# Designing a nanobody against a SWIM-type domain-containing protein

The target is a SWIM-type domain-containing protein from Pentapetalae: MSATSLVAETVWKSVESTRSVTQHQLSILHFLYGKNFERATKIVDQRGVKRISADPSGRYIFQVVGESRTKEDYYCFAENYCACYSFFYDIVNRREQLCCKHQLAARLAASLEACVEVKVTDEQLAQLLSKL

The starting nanobody, numbered sequentially rather than by an antibody scheme: QVQLQESGGGLVQPGSSLRLSCAASGFLFSGFGMHWVRQAPGKGPEWVSSIAARKDTTNYATSVKGRFSISRDNPSKTLYLQMNSLRPEDSAVYYCARGRTSSSSSSLSDIDYRGQGTQVTVSS

This is the structural model for those sequences.
Amino acid sequence: MSATSLVAETVWKSVESTRSVTQHQLSILHFLYGKNFERATKIVDQRGVKRISADPSGRYIFQVVGESRTKEDYYCFAENYCACYSFFYDIVNRREQLCCKHQLAARLAASLEACVEVKVTDEQLAQLLSKL
Amino acid sequence: QVQLQESGGGLVQPGSSLRLSCAASGFLFSGFGMHWVRQAPGKGPEWVSSIAARKDTTNYATSVKGRFSISRDNPSKTLYLQMNSLRPEDSAVYYCARGRTSSSSSSLSDIDYRGQGTQVTVSS
Repeated sequence: MSATSLVAETVWKSVESTRSVTQHQLSILHFLYGKNFERATKIVDQRGVKRISADPSGRYIFQVVGESRTKEDYYCFAENYCACYSFFYDIVNRREQLCCKHQLAARLAASLEACVEVKVTDEQLAQLLSKL
Repeated sequence: QVQLQESGGGLVQPGSSLRLSCAASGFLFSGFGMHWVRQAPGKGPEWVSSIAARKDTTNYATSVKGRFSISRDNPSKTLYLQMNSLRPEDSAVYYCARGRTSSSSSSLSDIDYRGQGTQVTVSS
């Protein structure tokens, strides 16, 4: 784990444990992630992060709205991992090391309890995942 | 950059109502508690009201409790103050202000940014 990644995780753990964020923490995250973090904050303010939780398993995935007018949605399996629907293999194959704006938005919204919460059945979640 | 723009002030008679609005931009609005502060000419600033980022906690100065109501709409990045039963002593410039954290407090020391203000004048 790089020094940059360690600094980022230290800040994230603090935000997650307190369920709050300070300007100083936001400045650090903005420095580390650049415009992707700025874009993520806009997504969070617009309530663009849904946490889709399945009953009875408790499994969940994040659905994050795209910034474009095409209304393309992006799915993240956990706060620190993203399976972008149309670009999943391109991101993995190109070995992009930094988080995309969707991963950042999901993690930020979850840590601040700012997600739109959506409950589904395990069958419905499996159906959704089969299309990824 | 943080921007806070108040509107909705005016000249009204005692007993009237006004609704102030504050448009916010340049920061994660849903991550911060928000405040209203007022200042009459020649006097120090007076904290009026606060609301937490998640809208679950509101606080009011005793001088306005029961008459004023603070609210926010995070998607539109807008803070509101509904002011009812206005009195001449409510006359002041009203400022929208951002708190340092997501919580709400009843203290001026929690504030790190404020707007330009909107004038409220209550006179017969």

Nothing here has been measured; every structure and every effect on binding is a computed prediction.

## L28H, F29N, R98T and S102H

Problem: Is predicted binding worse or better with L28H, F29N, R98T and S102H?

Solution: Far worse. In the starting nanobody, L28 rests against the target's L26, T41 and V44. The F29 backbone hydrogen-bonds to target D45, R98 hydrogen-bonds to target Q23, and S102 sits against target S20. The variant has no reliable placement on the target, and no single substitution can be blamed.

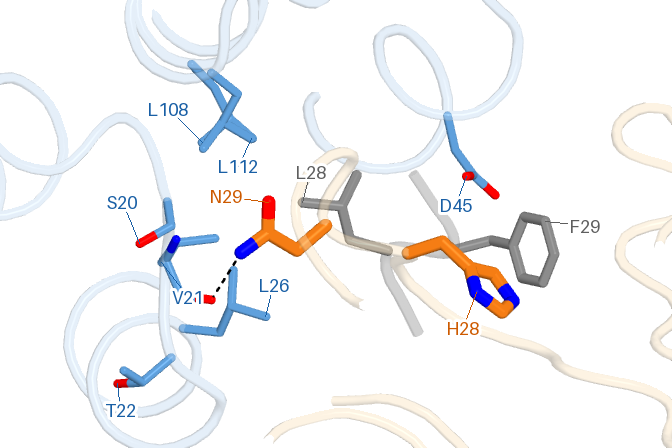
L28H and F29N near target V21, L26 and D45, with old side chains gray, new ones orange and target residues blue. These views use one predicted model apiece and draw its polar contacts as dashes; the description keeps to bonds found in a majority of the models.

## R54Y

Problem: Which better describes the R54Y variant: a stronger predicted binder than the starting design, or a weaker one?

Solution: A weaker one. R54, in the nanobody's CDR2 loop, forms a salt bridge with target E113. Tyrosine has no positive charge to offer that glutamate, which may explain the loss, though the variant's own contacts are uncertain.

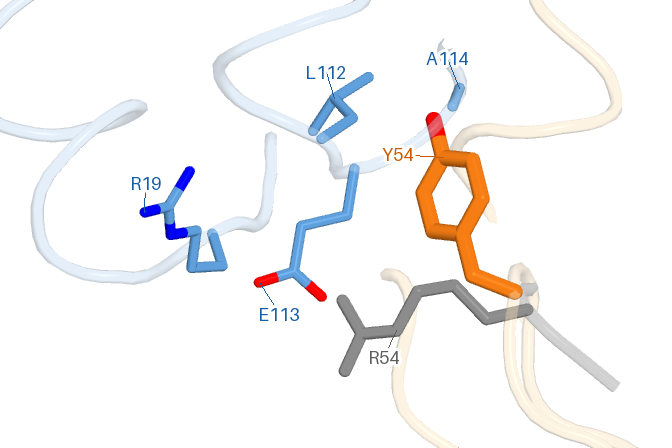
R54Y overlaid on the earlier pose, near target R19, L112 and E113.

## L28I

Problem: Compare the L28I variant with the starting design: which is expected to bind more tightly?

Solution: The starting design, by far. Isoleucine is hydrophobic like leucine but branches closer to the backbone. With no dependable model of this complex, we can only infer that shape matters against the target's L26, T41 and V44.

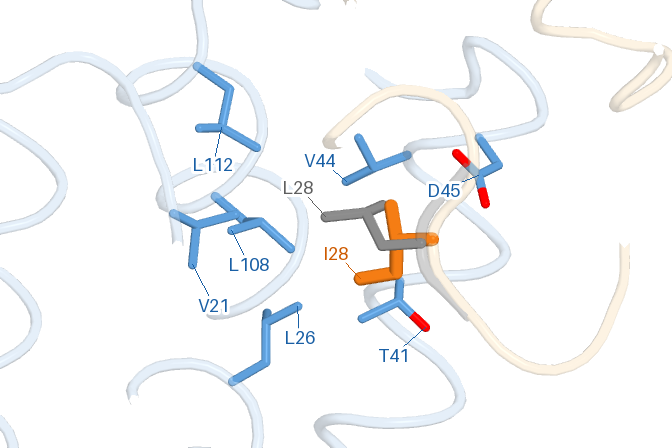
L28I overlaid on the earlier pose, near target L26, T41 and V44.

## L28F

Problem: Is the L28F variant predicted to bind worse?

Solution: No, far better. F28, in CDR1, keeps leucine's contacts with target L26, T41 and V44 and also reaches D45, L108 and L112. The larger, flat ring probably fills this mostly hydrophobic patch of helices more completely. Nearby, binder S30 settles against D45, while binder F32 loses its packing against target T22. This becomes the best design so far, and L28F is carried forward.

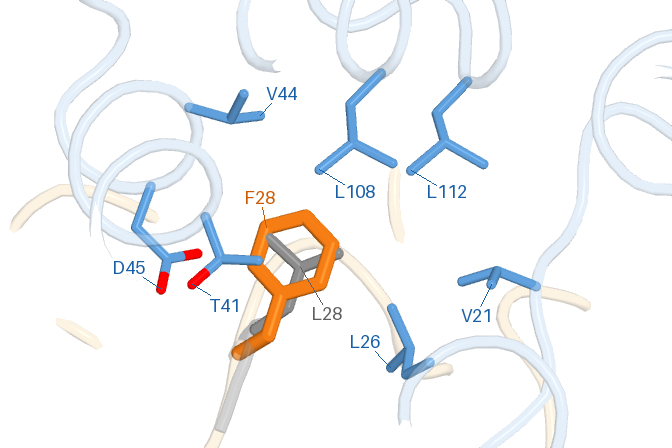
L28F among target L26, T41, V44, D45, L108 and L112.

## S102F

Problem: Is modelled binding worse or better with S102F?

Solution: Far worse. The small S102, in CDR3, lies against S20 in a target loop. With phenylalanine there, no convincing binding arrangement emerges, perhaps because the ring has too little room.

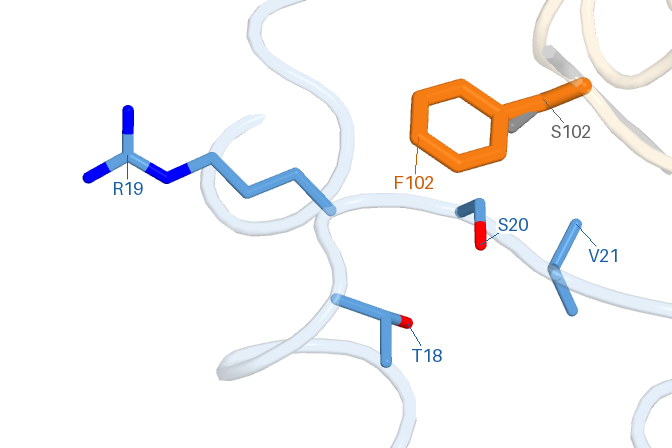
S102F overlaid on the earlier pose, near target R19, S20 and V21.

## S102A

Problem: Is the S102A variant a stronger or weaker predicted binder than the best design so far?

Solution: Neither; it looks about equivalent. Alanine only grazes target S20, so serine's hydroxyl and closer contact seem to contribute little. The best design so far keeps its serine.

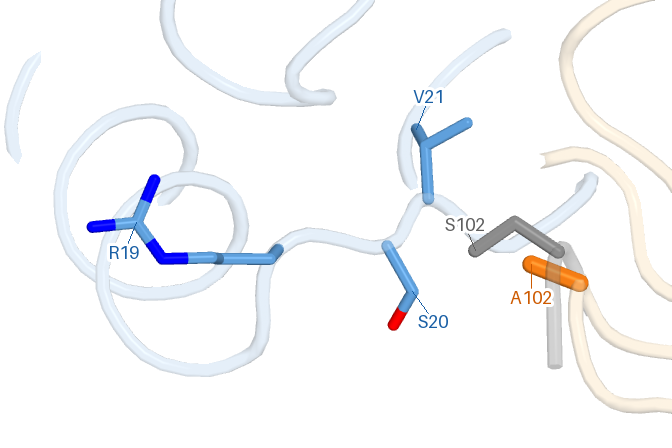
S102A beside target R19, S20 and V21.

## F28P, F29W, S30E and T101E

Problem: Which is expected to bind more tightly, the variant with F28P, F29W, S30E and T101E or the best design so far?

Solution: The best design so far, by a wide margin. Proline removes the ring at 28. Glutamate puts a negative charge where S30 hydrogen-bonds to the acidic target D45, and another where T101 brushes target V21 and T22. Lost packing and repulsion are plausible causes, but the variant cannot be placed reliably.

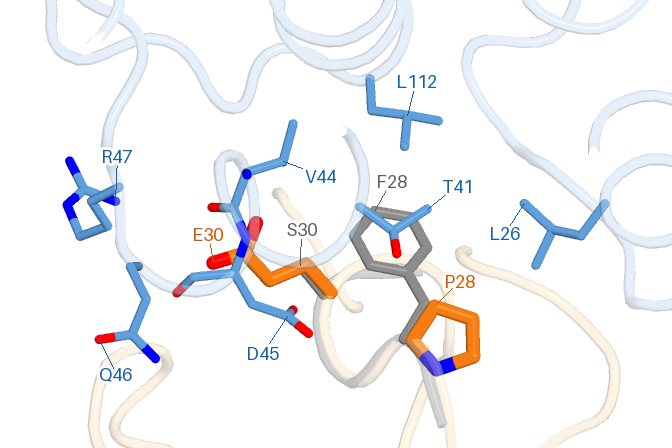
F28P and S30E overlaid on the earlier pose, near target L26, V44 and D45.

## F28Y, G31Y, R54E and S103L

Problem: Is the variant with F28Y, G31Y, R54E and S103L predicted to bind worse?

Solution: Yes, far worse, and its position on the target is unresolved. F28Y adds a hydroxyl at a largely hydrophobic contact, and R54E puts a like charge where arginine meets target E113. G31Y and S103L add bulk where the binder skims target V21 and S20, respectively. Any of these could contribute.

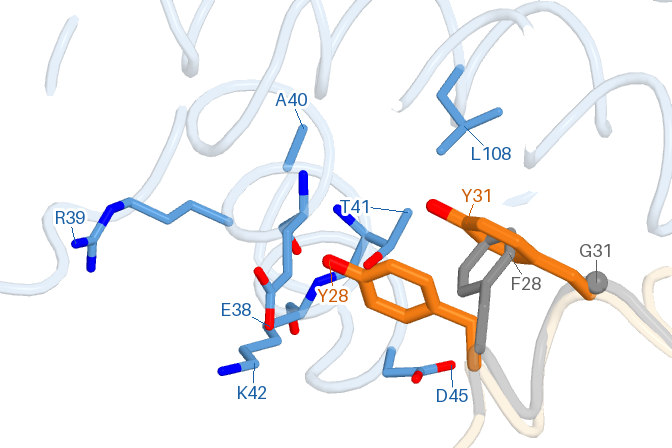
F28Y and G31Y overlaid on the earlier pose, near target T41, K42 and D45.

## S30K, F32S, T101W and S102Q

Problem: Is computed binding worse or better with S30K, F32S, T101W and S102Q?

Solution: Far worse. The variant gives up the serine that hydrogen-bonds to target D45 and the ring that leans on target Q23 and L26. It also enlarges two residues facing the target loop from S20 to T22. No trustworthy structure results, and the effects cannot be separated.

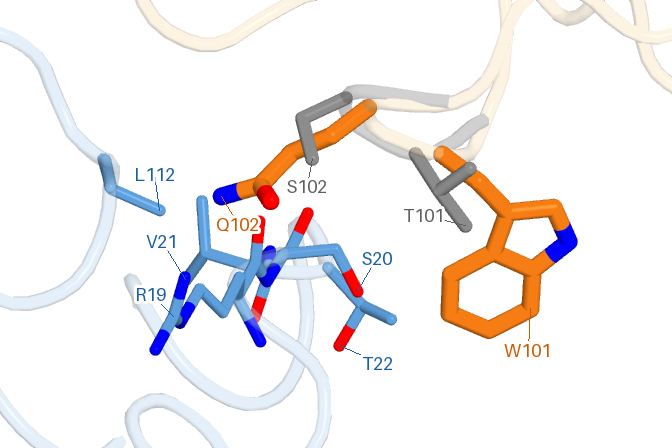
S102Q and T101W overlaid on the earlier pose, near target S20, V21 and T22.

## F28D, F29R, S30H and F32L

Problem: Do F28D, F29R, S30H and F32L make a stronger or weaker predicted binder than the best design so far?

Solution: A much weaker one. These CDR1 positions supply both hydrophobic packing and hydrogen bonds to target D45. Burying aspartate in place of F28, next to that same acidic residue, is likely costly, although the new contacts are unknown and the other substitutions may share the blame.

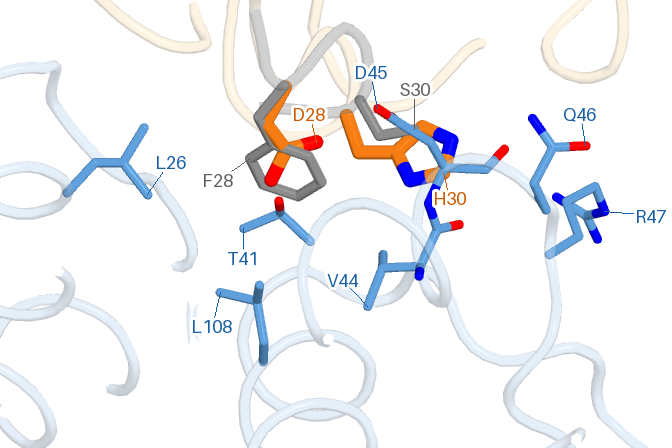
F28D and S30H overlaid on the earlier pose, near target L26, V44 and D45.

## F28N, F29E, S30Y and R98Y

Problem: Compare the variant carrying F28N, F29E, S30Y and R98Y with the best design so far: which is modelled to bind more tightly?

Solution: The best design so far, by a long way. A smaller, polar asparagine replaces the ring at 28, and the residues that hydrogen-bond to target D45 and Q23 change too. The variant finds no clear fit, possibly because so many contacts are disturbed together.

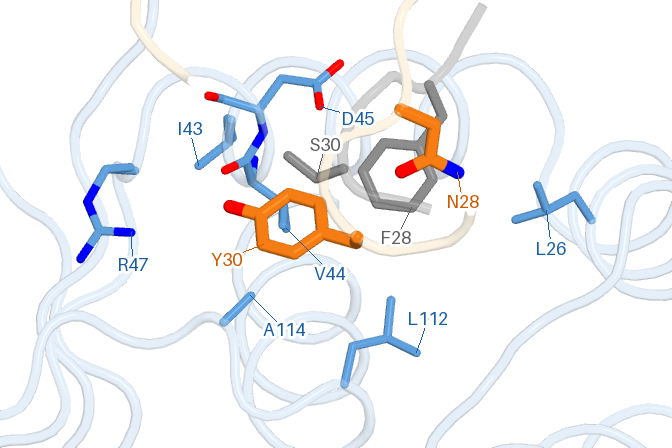
F28N and S30Y overlaid on the earlier pose, near target V44, D45 and L112.

## F27Y, F28Q, S30N and R100S

Problem: Is the variant with F27Y, F28Q, S30N and R100S expected to bind worse?

Solution: Yes, far worse. Binder F27 has only a glancing contact with target D45, as does R100 with target V21, T22 and Q23. Losing the more engaged F28 and S30 is the likelier cause, but the modelled complex is too uncertain to confirm it.

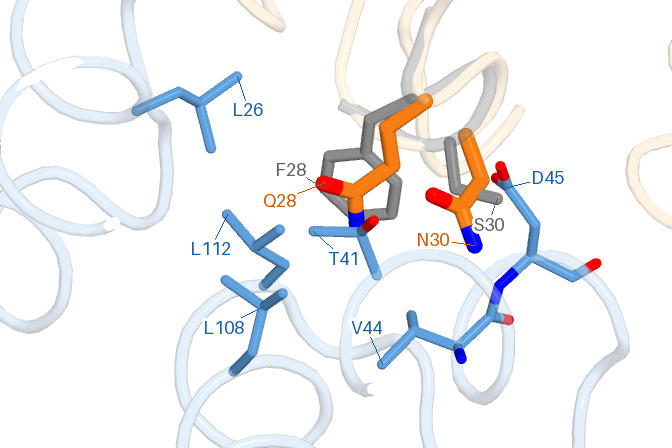
F28Q and S30N overlaid on the earlier pose, near target L26, T41 and D45.

## S102R

Problem: Is predicted binding worse or better with S102R?

Solution: Far worse. Arginine keeps serine's contact with target S20 and adds a hydrogen bond to the backbone of target R19, so the contacts do not explain the drop. As with phenylalanine, size may be the problem.

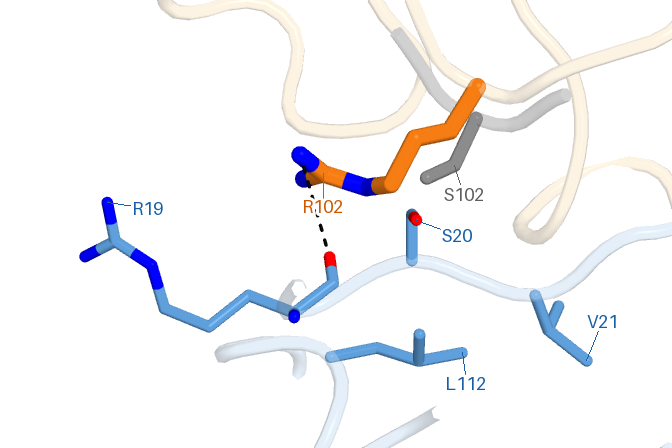
S102R beside target R19, S20, V21 and L112.

## S102I

Problem: Which better describes the S102I variant: a stronger predicted binder than the best design so far, or a weaker one?

Solution: A much weaker one. Isoleucine still meets target S20 and also reaches L112, so again the contacts offer no explanation. Aromatic, charged and aliphatic replacements all fare badly while alanine is tolerated, which suggests that position 102 needs to stay small.

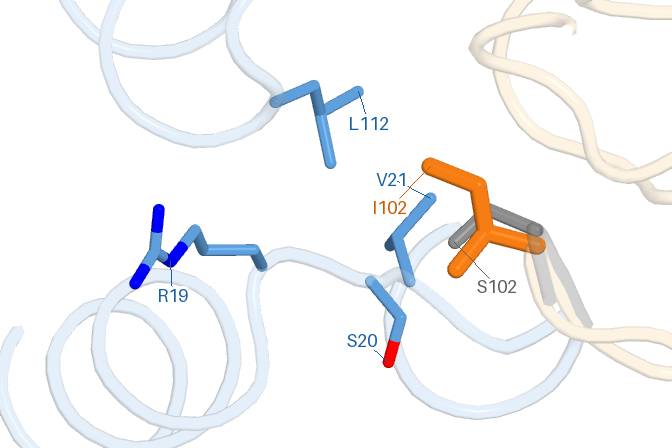
S102I beside target R19, S20, V21 and L112.

## F29I

Problem: Which is expected to bind more tightly, the F29I variant or the best design so far?

Solution: The best design so far, by a large margin. Position 29 keeps its backbone hydrogen bond to target D45. In the nanobody framework, however, K77 loses its salt bridge to D45, while P75 gains packing against target Q46. Phenylalanine may therefore act indirectly, holding CDR1 and the neighboring framework in shape.

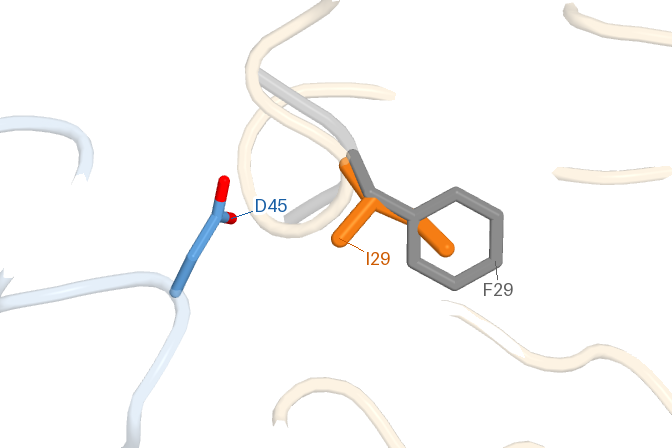
F29I beside target D45.

## G31A, K55G, S102A and S103R

Problem: Is the variant with G31A, K55G, S102A and S103R predicted to bind worse?

Solution: No, better, and all four substitutions are kept. A31 lightly touches target L26 as well as V21, which glycine already brushes. K55G gives up a salt bridge with target E113 but removes a positive charge close to target R19. A102 only grazes target S20, and S103R trades a faint contact with S20 for no consistent one.

Binder S30 and R54 lose packing against target D45 and E113, respectively, though S30 still makes its hydrogen bonds and R54 forms a salt bridge. Reduced repulsion from R19 might help, but the contacts do not clearly explain the gain. Only S102A has been tried alone, with little effect.

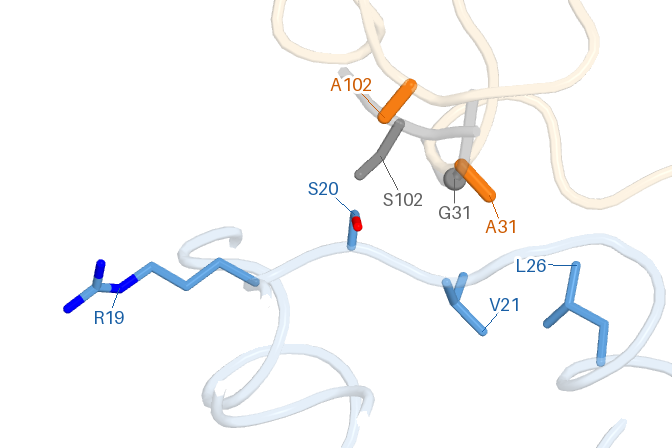
S102A and G31A near target R19, S20, V21 and L26.

## What this target wants from a binder

The best design overall carries L28F, G31A, K55G, S102A and S103R. It is predicted to bind far better than the start, with moderate confidence in the modelled interface.

Its sequence: QVQLQESGGGLVQPGSSLRLSCAASGFFFSAFGMHWVRQAPGKGPEWVSSIAARGDTTNYATSVKGRFSISRDNPSKTLYLQMNSLRPEDSAVYYCARGRTARSSSSLSDIDYRGQGTQVTVSS

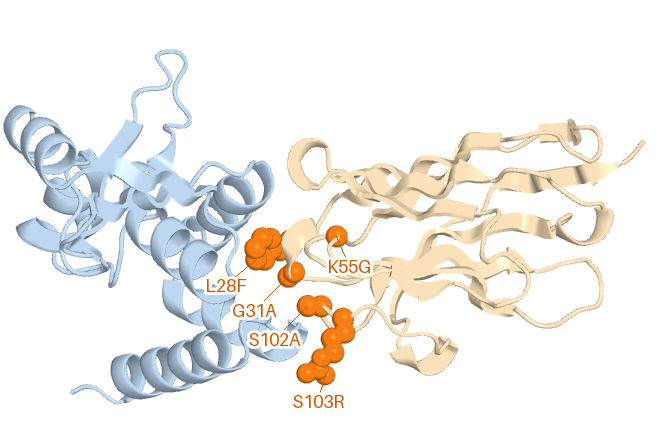
The whole final complex, with the target pale blue, the binder pale orange and side chains that differ from the start as orange spheres.

The predictions favor an interface built around CDR1. Phenylalanine at 28 covers the target's L26, T41, V44, D45, L108 and L112, and does far better than leucine or isoleucine. Binder F32 adds a ring against target Q23 and L26. Target D45 is the polar anchor, engaged by the F29 backbone, the small polar S30 and the positive K77. Around these, binder R54 pairs with target E113, R98 hydrogen-bonds to target Q23, and P75 meets target Q46 and R47.

The predictions also favor serine or alanine at binder position 102. They argue against larger residues there, even ones that add contacts, and against isoleucine at 28 or 29 and tyrosine at 54. Polar or charged residues at 28 and larger ones at 30 look unpromising too, though they appear only alongside other substitutions.